# Side-chain swaps in a nanobody against a Glycine zinc-binding domain protein

An arginine stood out at this binding site, carrying its positive charge along a helix otherwise rich in aromatic and aliphatic side chains. It belonged to the target, a reverse transcriptase zinc-binding domain-containing protein from Glycine subgenus Soja. All structures and outcomes here were computed, and none was checked by experiment.

Target sequence: MEGAAAVTQEDCFAKLWSIKVPSKIAIFAWRLIRDRLPTRHKLQRRQVQVADTSCPLCRVEEENAGHLFFHCSKIQPLWWEAMSWINLKGAAPLTPKMNFNQHMGLQVDGVRSNRWQCWWLALTWSIWKTRNSIVFSNASFDANKVFEDAIFILWTWLRNYEKGFTEHFNYWSSNIRQSFCTTRGLL

Starting nanobody: EVQLVESGGGLVQPGGSLRLSCAASGYAVSDRFNGWYRQAPGKGREFVAAIGDDGYIRYADSVKGRFTISRDNSKNTVYLQMNSLRAEDTAVYYCAAIDDDYDFTEYWGQGTQVTVSS

A model of the two together, with the target as the first chain:
């Protein structure tokens, strides 16, 4: 994936605000791509007392946003699965901003790019919610739940904001791979 | 206990100006996303303008060039300067803050009515 470094901060935020999702999701993503989320590494750098800076998911590496959302061994399989839906391959960029720019700038024939853009937001949001439930509510990491919650919240956004989207969740989610592709016949 | 109190609404003629104020308490306006939204009768709430903790500013296309968001950290207040007002700007205007620590909880004021009519 190339081209992420060419997008200016203003273009990046303009793209983000064009995506049809709830405002809180856009604001979350804005904080993510600016590296302003309160991860354990970030809090330690701000001299906030943090007893343990390790990633609460894998408990091996330091928690920063690039690790938590994209490089953590507990998280990477989720991205590999989703990228297989659109036959996308490649290493994840180091930073959240570069990752955002790569995925938002994808030009892949036969892919519903608006839905893929919303998916990036749904999955990152689901990861953040799971991370917070582990840190603050003693929840256990459950990769299937992270993924299923992301699929469900994506479905709610499509139902609310995409004109003509009327599919029931169970049918839509059982065919999730095909939801991101434009190869369906329109007659 | 975040609280937001809007003021400055009223009746104004087309082409006129108003300045809305949002007095905030329970947080520093410099530390959070603050935004203005509006809701016309029978319609959904829509985004108008926002200012982030880093000073980044965003406007809805329908208000660009006419509206200006700003803040005064010493008064802990967010402003919306509205110029060249049109009938379609008639709405209840809401101030919002997003708690961006972890949950992105939305806090809303009670709203202030803006009416643009001749």
């Amino acid at each position: 994936m190339e081209g992420a470094a060419a997008v200016t901060q203003e273009d990046c935020f303009a793209k983000l605000w064009s995506i049809k999702v709830p405002s809180k999701i856009a604001i979350f993503a804005w904080r993510l791509i600016r590296d302003r989320l309160p991860t354990r590494h970030k809090l330690q750098r701000r001299q906030v007392q943090v007893a343990d800076t390790s990633c609460p998911l894998c408990r091996v590496e330091e928690e920063n946003a690039g690790h938590l959302f994209f490089h953590c061994s507990k998280i990477q399989p989720l991205w590999w699965e989703a990228m297989s839906w659109i036959n996308l391959k490649g290493a994840a960029p180091l930073t959240p901003k570069m990752n955002f720019n790569q995925h938002m700038g994808l030009q892949v024939d036969g892919v519903r790019s608006n839905r893929w853009q919303c998916w990036w937001l749904a999955l990152t949001w689901s990861i953040w919610k799971t991370r917070n439930s582990i840190v603050f509510s003693n929840a256990s990491f459950d990769a299937n739940k992270v993924f299923e919650d992301a699929i469900f919240i994506l479905w709610t956004w499509l139902r609310n904001y995409e004109k003509g989207f009327t599919e029931h969740f169970n049918y839509w989610s059982s065919n999730i791979r095909q939801s991101f592709c434009t190869t369906r016949g329109l007659l | 206990e975040v609280q937001l109190v809007e003021s400055g609404g009223g009746l104004v003629q087309p082409g006129g100006s108003l300045r809305l104020s949002c007095a905030a308490s329970g947080y520093a306006v410099s530390d959070r996303f603050n935004g203005w939204y509006r809701q016309a009768p029978g319609k959904g709430r829509e985004f108008v303008a926002a200012i982030g903790d880093d000073g980044y500013i965003r406007y809805a296309d329908s208000v660009k060039g006419r509206f200006t968001i700003s803040r005064d950290n010493s008064k802990n207040t967010v402003y919306l300067q509205m110029n060249s007002l049109r009938a379609e700007d008639t709405a209840v205007y809401y101030c919002a803050a997003i708690d961006d620590d972890y949950d992105f909880t939305e806090y809303w004021g009670q709203g202030t009515q803006v009416t643009v009519s001749s």

Residues were numbered sequentially along each chain, without an antibody numbering scheme. The arginine was target R31, which began in salt bridges with binder D53 and D100. Nearby, target W17, I27 and W30 met binder F33, while the binder's CDR3 loop reached toward target W125, W128 and F136. Every swap was made in the binder, on the best design so far.

## Trial 1: Y to R at position 56, D to F at position 101, E to Q at position 106

Together these swaps were predicted to impair binding severely. Binder Y56 in CDR2 had rested on target F13 and W30. In CDR3, E106 had lain against target K24, and D101 had only grazed the target. The variant could not be placed reliably, so its contacts were unknown. Trading an aromatic ring for a positive charge near target R34 was one plausible cost.

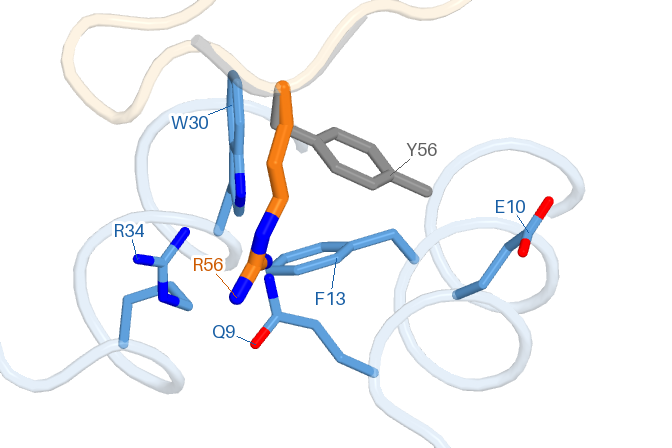
Y to R at position 56, overlaid on the earlier pose near target F13, W30 and R34, with the old side chain gray, the new one orange and target residues blue. The close-ups each come from a single predicted structure, whose polar contacts are dashed; the text follows the consensus of the predictions, so the two can differ.

## Trial 2: R to K at position 58, D to V at position 101

This pair scored below the starting design and yielded no dependable pose. Binder R58 in CDR2 had lain against target W17. Lysine kept the charge but lacked the flat guanidinium group, while valine removed a charge at the edge of the interface. Neither swap could be blamed individually.

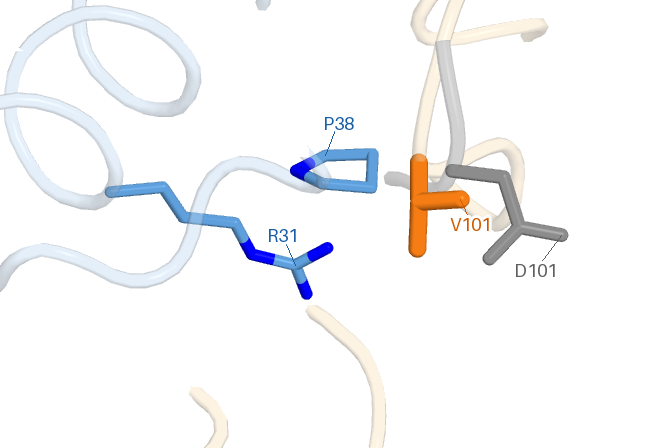
D to V at position 101, near target R31 and P38.

## Trial 3: I to M at position 98

Methionine was predicted to bind more weakly. The original isoleucine, in CDR3, had packed against target I27, and the variant's placement was uncertain. Both side chains were hydrophobic, which suggested that shape mattered, with a short, branched residue fitting better than a long, flexible one.

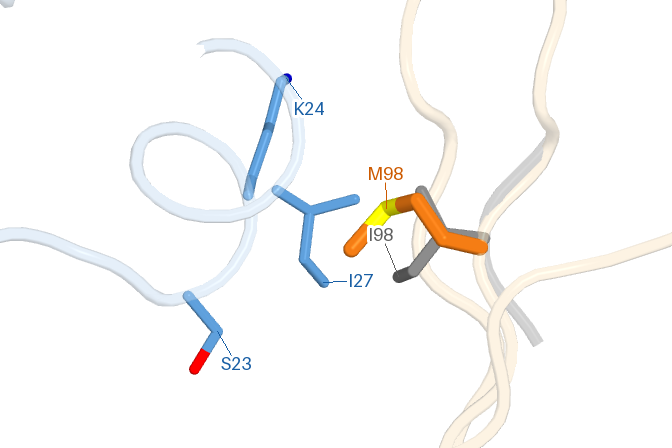
I to M at position 98, near target S23, K24 and I27.

## Trial 4: F to I at position 33, Y to H at position 56, D to P at position 101

The calculation strongly disfavored this combination and gave no trustworthy pose. Binder F33 in CDR1 and Y56 had together covered target F13, W17, I27 and W30. Shrinking both may have left that hydrophobic surface poorly covered, although proline could also have distorted CDR3.

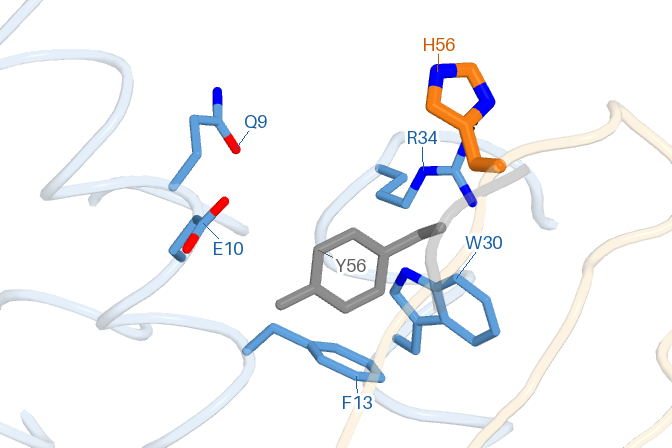
Y to H at position 56, near target F13, W30 and R34.

## Trial 5: Y to N at position 102

This single swap was predicted to destabilize the complex greatly. Binder Y102 in CDR3 had nestled among target P38, W128, N132 and F136, with its backbone hydrogen-bonded to W128 and N132. With asparagine, no convincing pose emerged. A small, polar amide probably could not fill the space the ring had occupied.

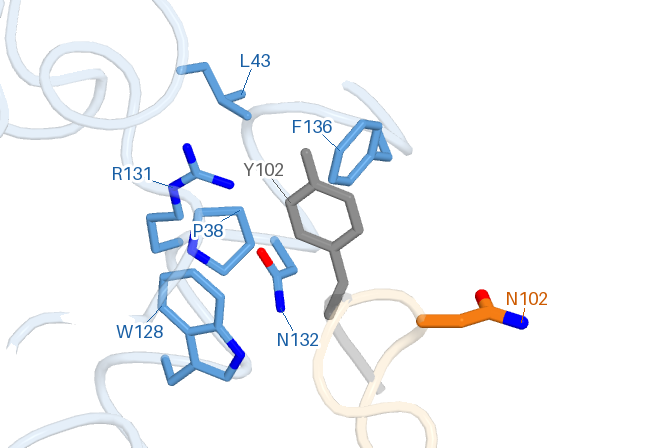
Y to N at position 102, overlaid on the earlier pose near target P38, W128, N132 and F136.

## Trial 6: G to A at position 52, D to S at position 101

These swaps were predicted to improve binding, and both entered the best design so far. Binder G52 in CDR2 had hardly reached target W30, whereas alanine's methyl group packed against it. Serine, like the aspartate before it, only brushed target P38 and W128. Binder Y37 lost its hydrogen bond and packing with target S23. The added methyl offered a likely explanation, but it was never tested alone.

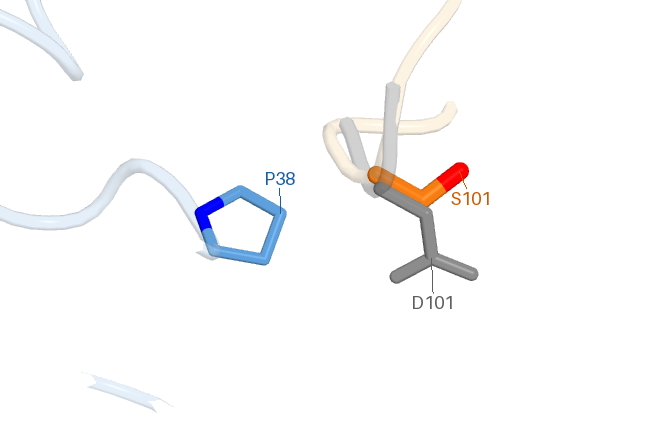
D to S at position 101, near target P38.

## Trial 7: R to L at position 32, D to E at position 53, R to A at position 58

The variant scored about level with the best design so far and was not kept. Position 32 in CDR1 stayed clear of the target. In CDR2, the longer glutamate moved the salt bridge from target R31 to R36, and A58 touched both target W17 and W30. Binder Y37, F47 and A50 gained packing, while F104 lost its contact with target R31. The gains and losses apparently balanced.

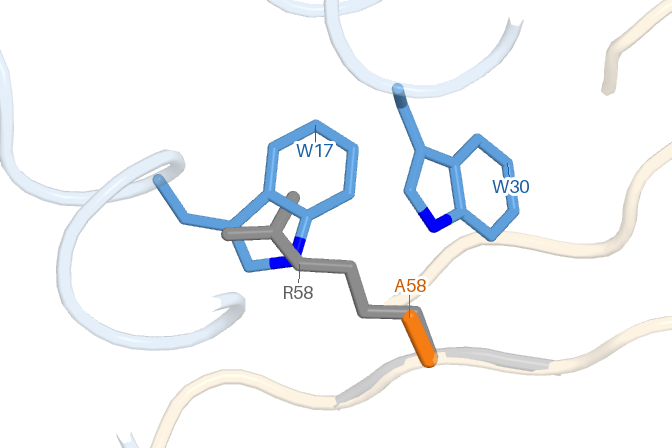
R to A at position 58, with the old binder overlaid on the new pose near target W17 and W30.

## Trial 8: Y to D at position 102

Aspartate was predicted to bind far more weakly. Its backbone still hydrogen-bonded to target W128 and N132, but all of the tyrosine's packing disappeared. Those bonds evidently could not compensate for replacing a ring with a small, charged group in largely hydrophobic surroundings.

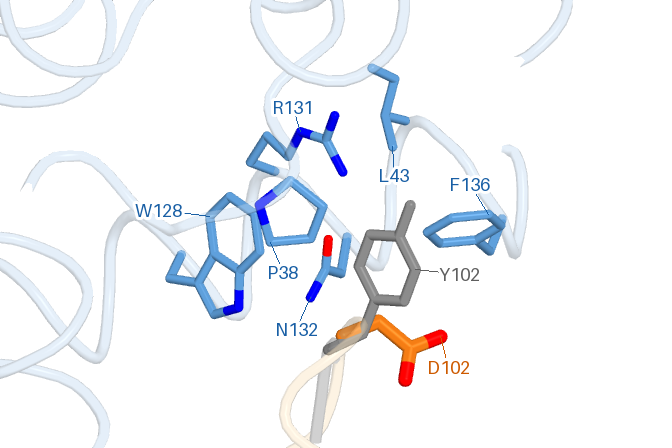
Y to D at position 102, near target P38, W128, N132 and F136.

## Trial 9: D to L at position 100

Leucine was predicted to bind much more tightly and joined the best design so far. Binder D100 in CDR3 had both packed against target R31 and formed a salt bridge with it, and leucine kept only the packing. Burying a carboxylate may have cost more in lost hydration than the bridge repaid. Leucine could instead cover the arginine's hydrocarbon stem, leaving binder D53 to pair with its charge.

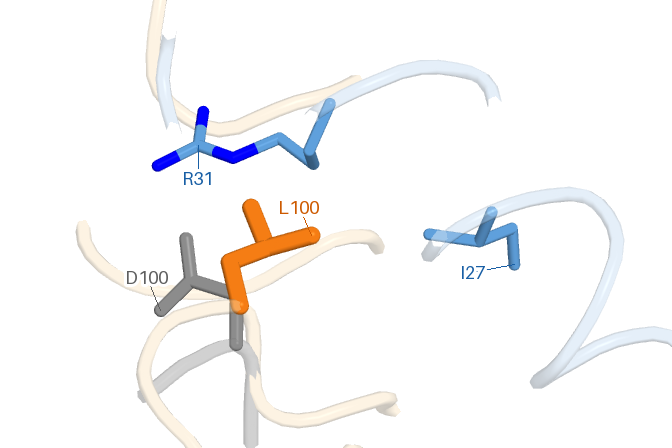
D to L at position 100, near target I27 and R31.

## Trial 10: A to T at position 28

The swap left predicted binding essentially unchanged and was not carried forward. Neither side chain at this CDR1 position made lasting contact with the target, consistent with the lack of effect.

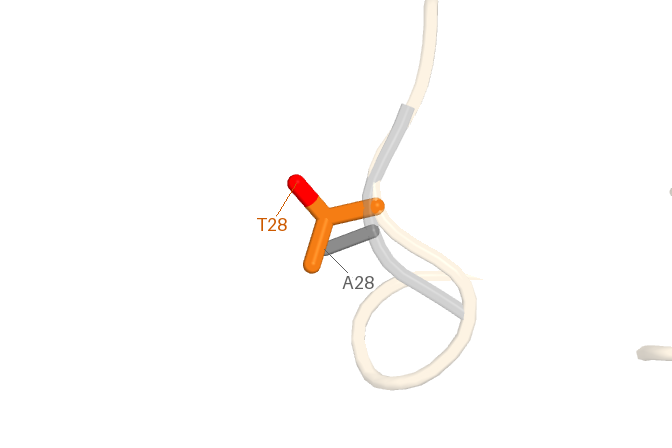
A to T at position 28, with no target residue close enough to draw.

## Trial 11: G to P at position 55, I to K at position 98

This pair scored far below the best design so far, and its pose was unresolved. Lysine replaced the hydrophobic partner of target I27 with a long, positive side chain near target K24. Binder G55 had made no consistent contact, but proline could have strained the CDR2 turn. Either swap might have been responsible.

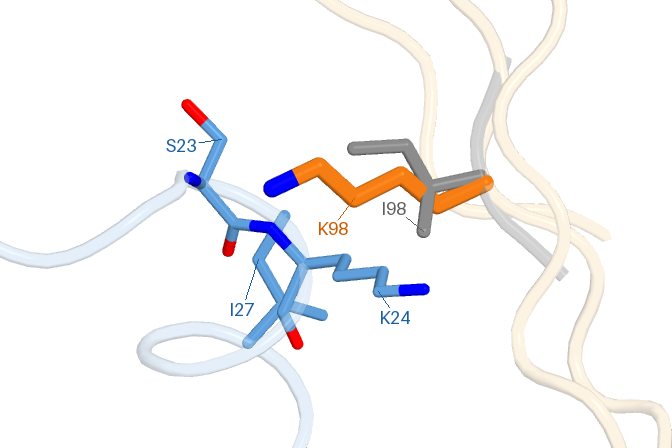
I to K at position 98, overlaid on the earlier pose near target S23, K24 and I27.

## Trial 12: F to Y at position 33, I to M at position 51, Y to W at position 102

The calculation neither favored nor disfavored these swaps, and they were set aside. Binder Y33 packed on target I27 and W30 as phenylalanine had, and position 51 remained outside the interface. Binder W102 lost packing on target N132 but retained it on P38, W128 and F136, along with both backbone hydrogen bonds. Positions 33 and 102 each appeared to accept another large aromatic residue.

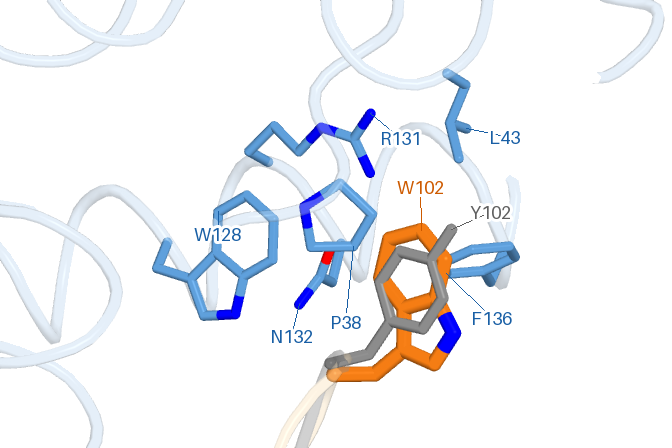
Y to W at position 102, near target P38, W128, N132 and F136.

## Trial 13: R to W at position 32, R to G at position 58, I to T at position 98

The combination was predicted to stabilize the complex and became the best design so far. Position 32 still made no steady contact. Glycine gave up the packing of binder R58 on target W17, which framework residue F47 now touched. Threonine, branched like isoleucine, stayed against target I27.

Elsewhere, binder L100 reached target W30 and E106 hydrogen-bonded to target S23, while Y102 lost its backbone bond to target N132. Smaller side chains may have let the binder settle differently, and losing two arginines may have eased repulsion from this basic site. No swap could be credited alone.

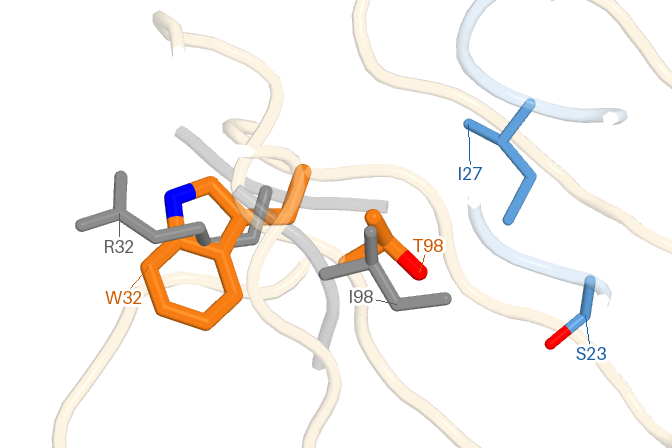
I to T at position 98 and R to W at position 32, with target S23 and I27.

## Trial 14: Y to N at position 56, D to Y at position 103

These swaps were predicted to impair binding. Binder Y56 had by then packed on target F13, W17 and W30 and hydrogen-bonded to W17, whereas asparagine only skimmed the surface. In CDR3, the previously marginal position 103 gained packing on target N132, and Y102 recovered its backbone bond there, but L100 lost contact with target W30. Losing the ring at position 56 seemed the likeliest cost.

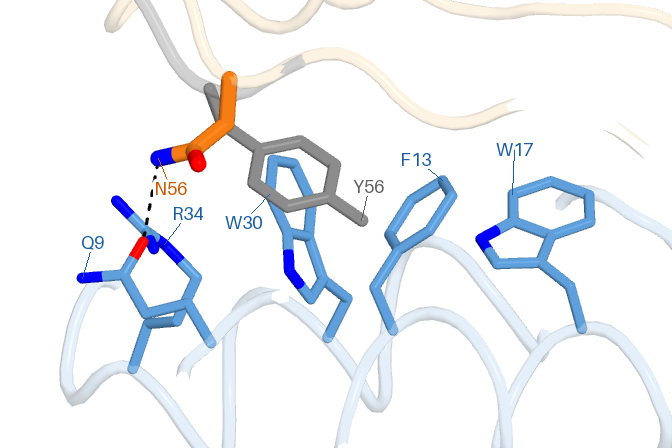
Y to N at position 56, near target F13, W17 and W30.

## Trial 15: D to Q at position 53, D to N at position 54, L to Y at position 100

The calculation heavily disfavored this set. The neutral amides lost the salt bridges from binder D53 to target R31 and from D54 to target R34 and R36. Tyrosine kept leucine's packing on target R31 but missed W30, and binder Y56 came away from target W17. The lost charge pairs probably mattered, though the bulkier residue at position 100 could have contributed.

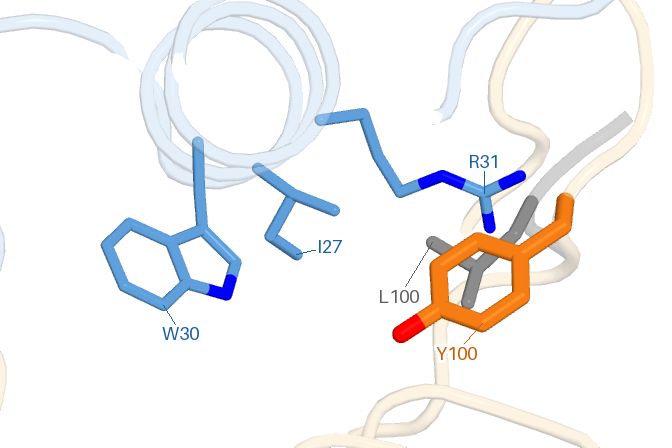
L to Y at position 100, near target I27, W30 and R31.

## The final design

The design from trial 13 was the overall best, with a confidently modelled interface and much tighter predicted binding than the start. It carried W32, A52, G58, T98, L100 and S101.

Final nanobody: EVQLVESGGGLVQPGGSLRLSCAASGYAVSDWFNGWYRQAPGKGREFVAAIADDGYIGYADSVKGRFTISRDNSKNTVYLQMNSLRAEDTAVYYCAATDLSYDFTEYWGQGTQVTVSS

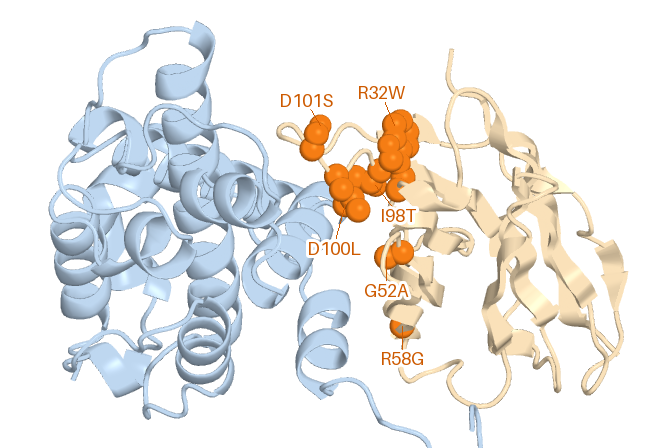
The whole final complex, with the target pale blue, the binder pale orange and the changed side chains as orange spheres.

## What the target wanted from a binder

The predictions favored a large aromatic residue at binder position 102, against target P38, W128 and F136, and leucine over aspartate at position 100, against target W30 and R31. A short, branched side chain suited position 98 beside target I27. Binder F104, never varied, packed broadly across target I27, F28, L37 and W125.

Combined swaps gave less certain support for aromatic rings at binder positions 33 and 56 and alanine at 52, over the patch around target W30. They also pointed to acidic residues at 53 and 54, facing target R31, R34 and R36.

The calculation argued most directly against small polar or acidic residues at position 102 and methionine at 98. Prolines at 55 and 101, lysine at 98 and neutral amides at 53 and 54 appeared only in disfavored combinations and were best treated with caution.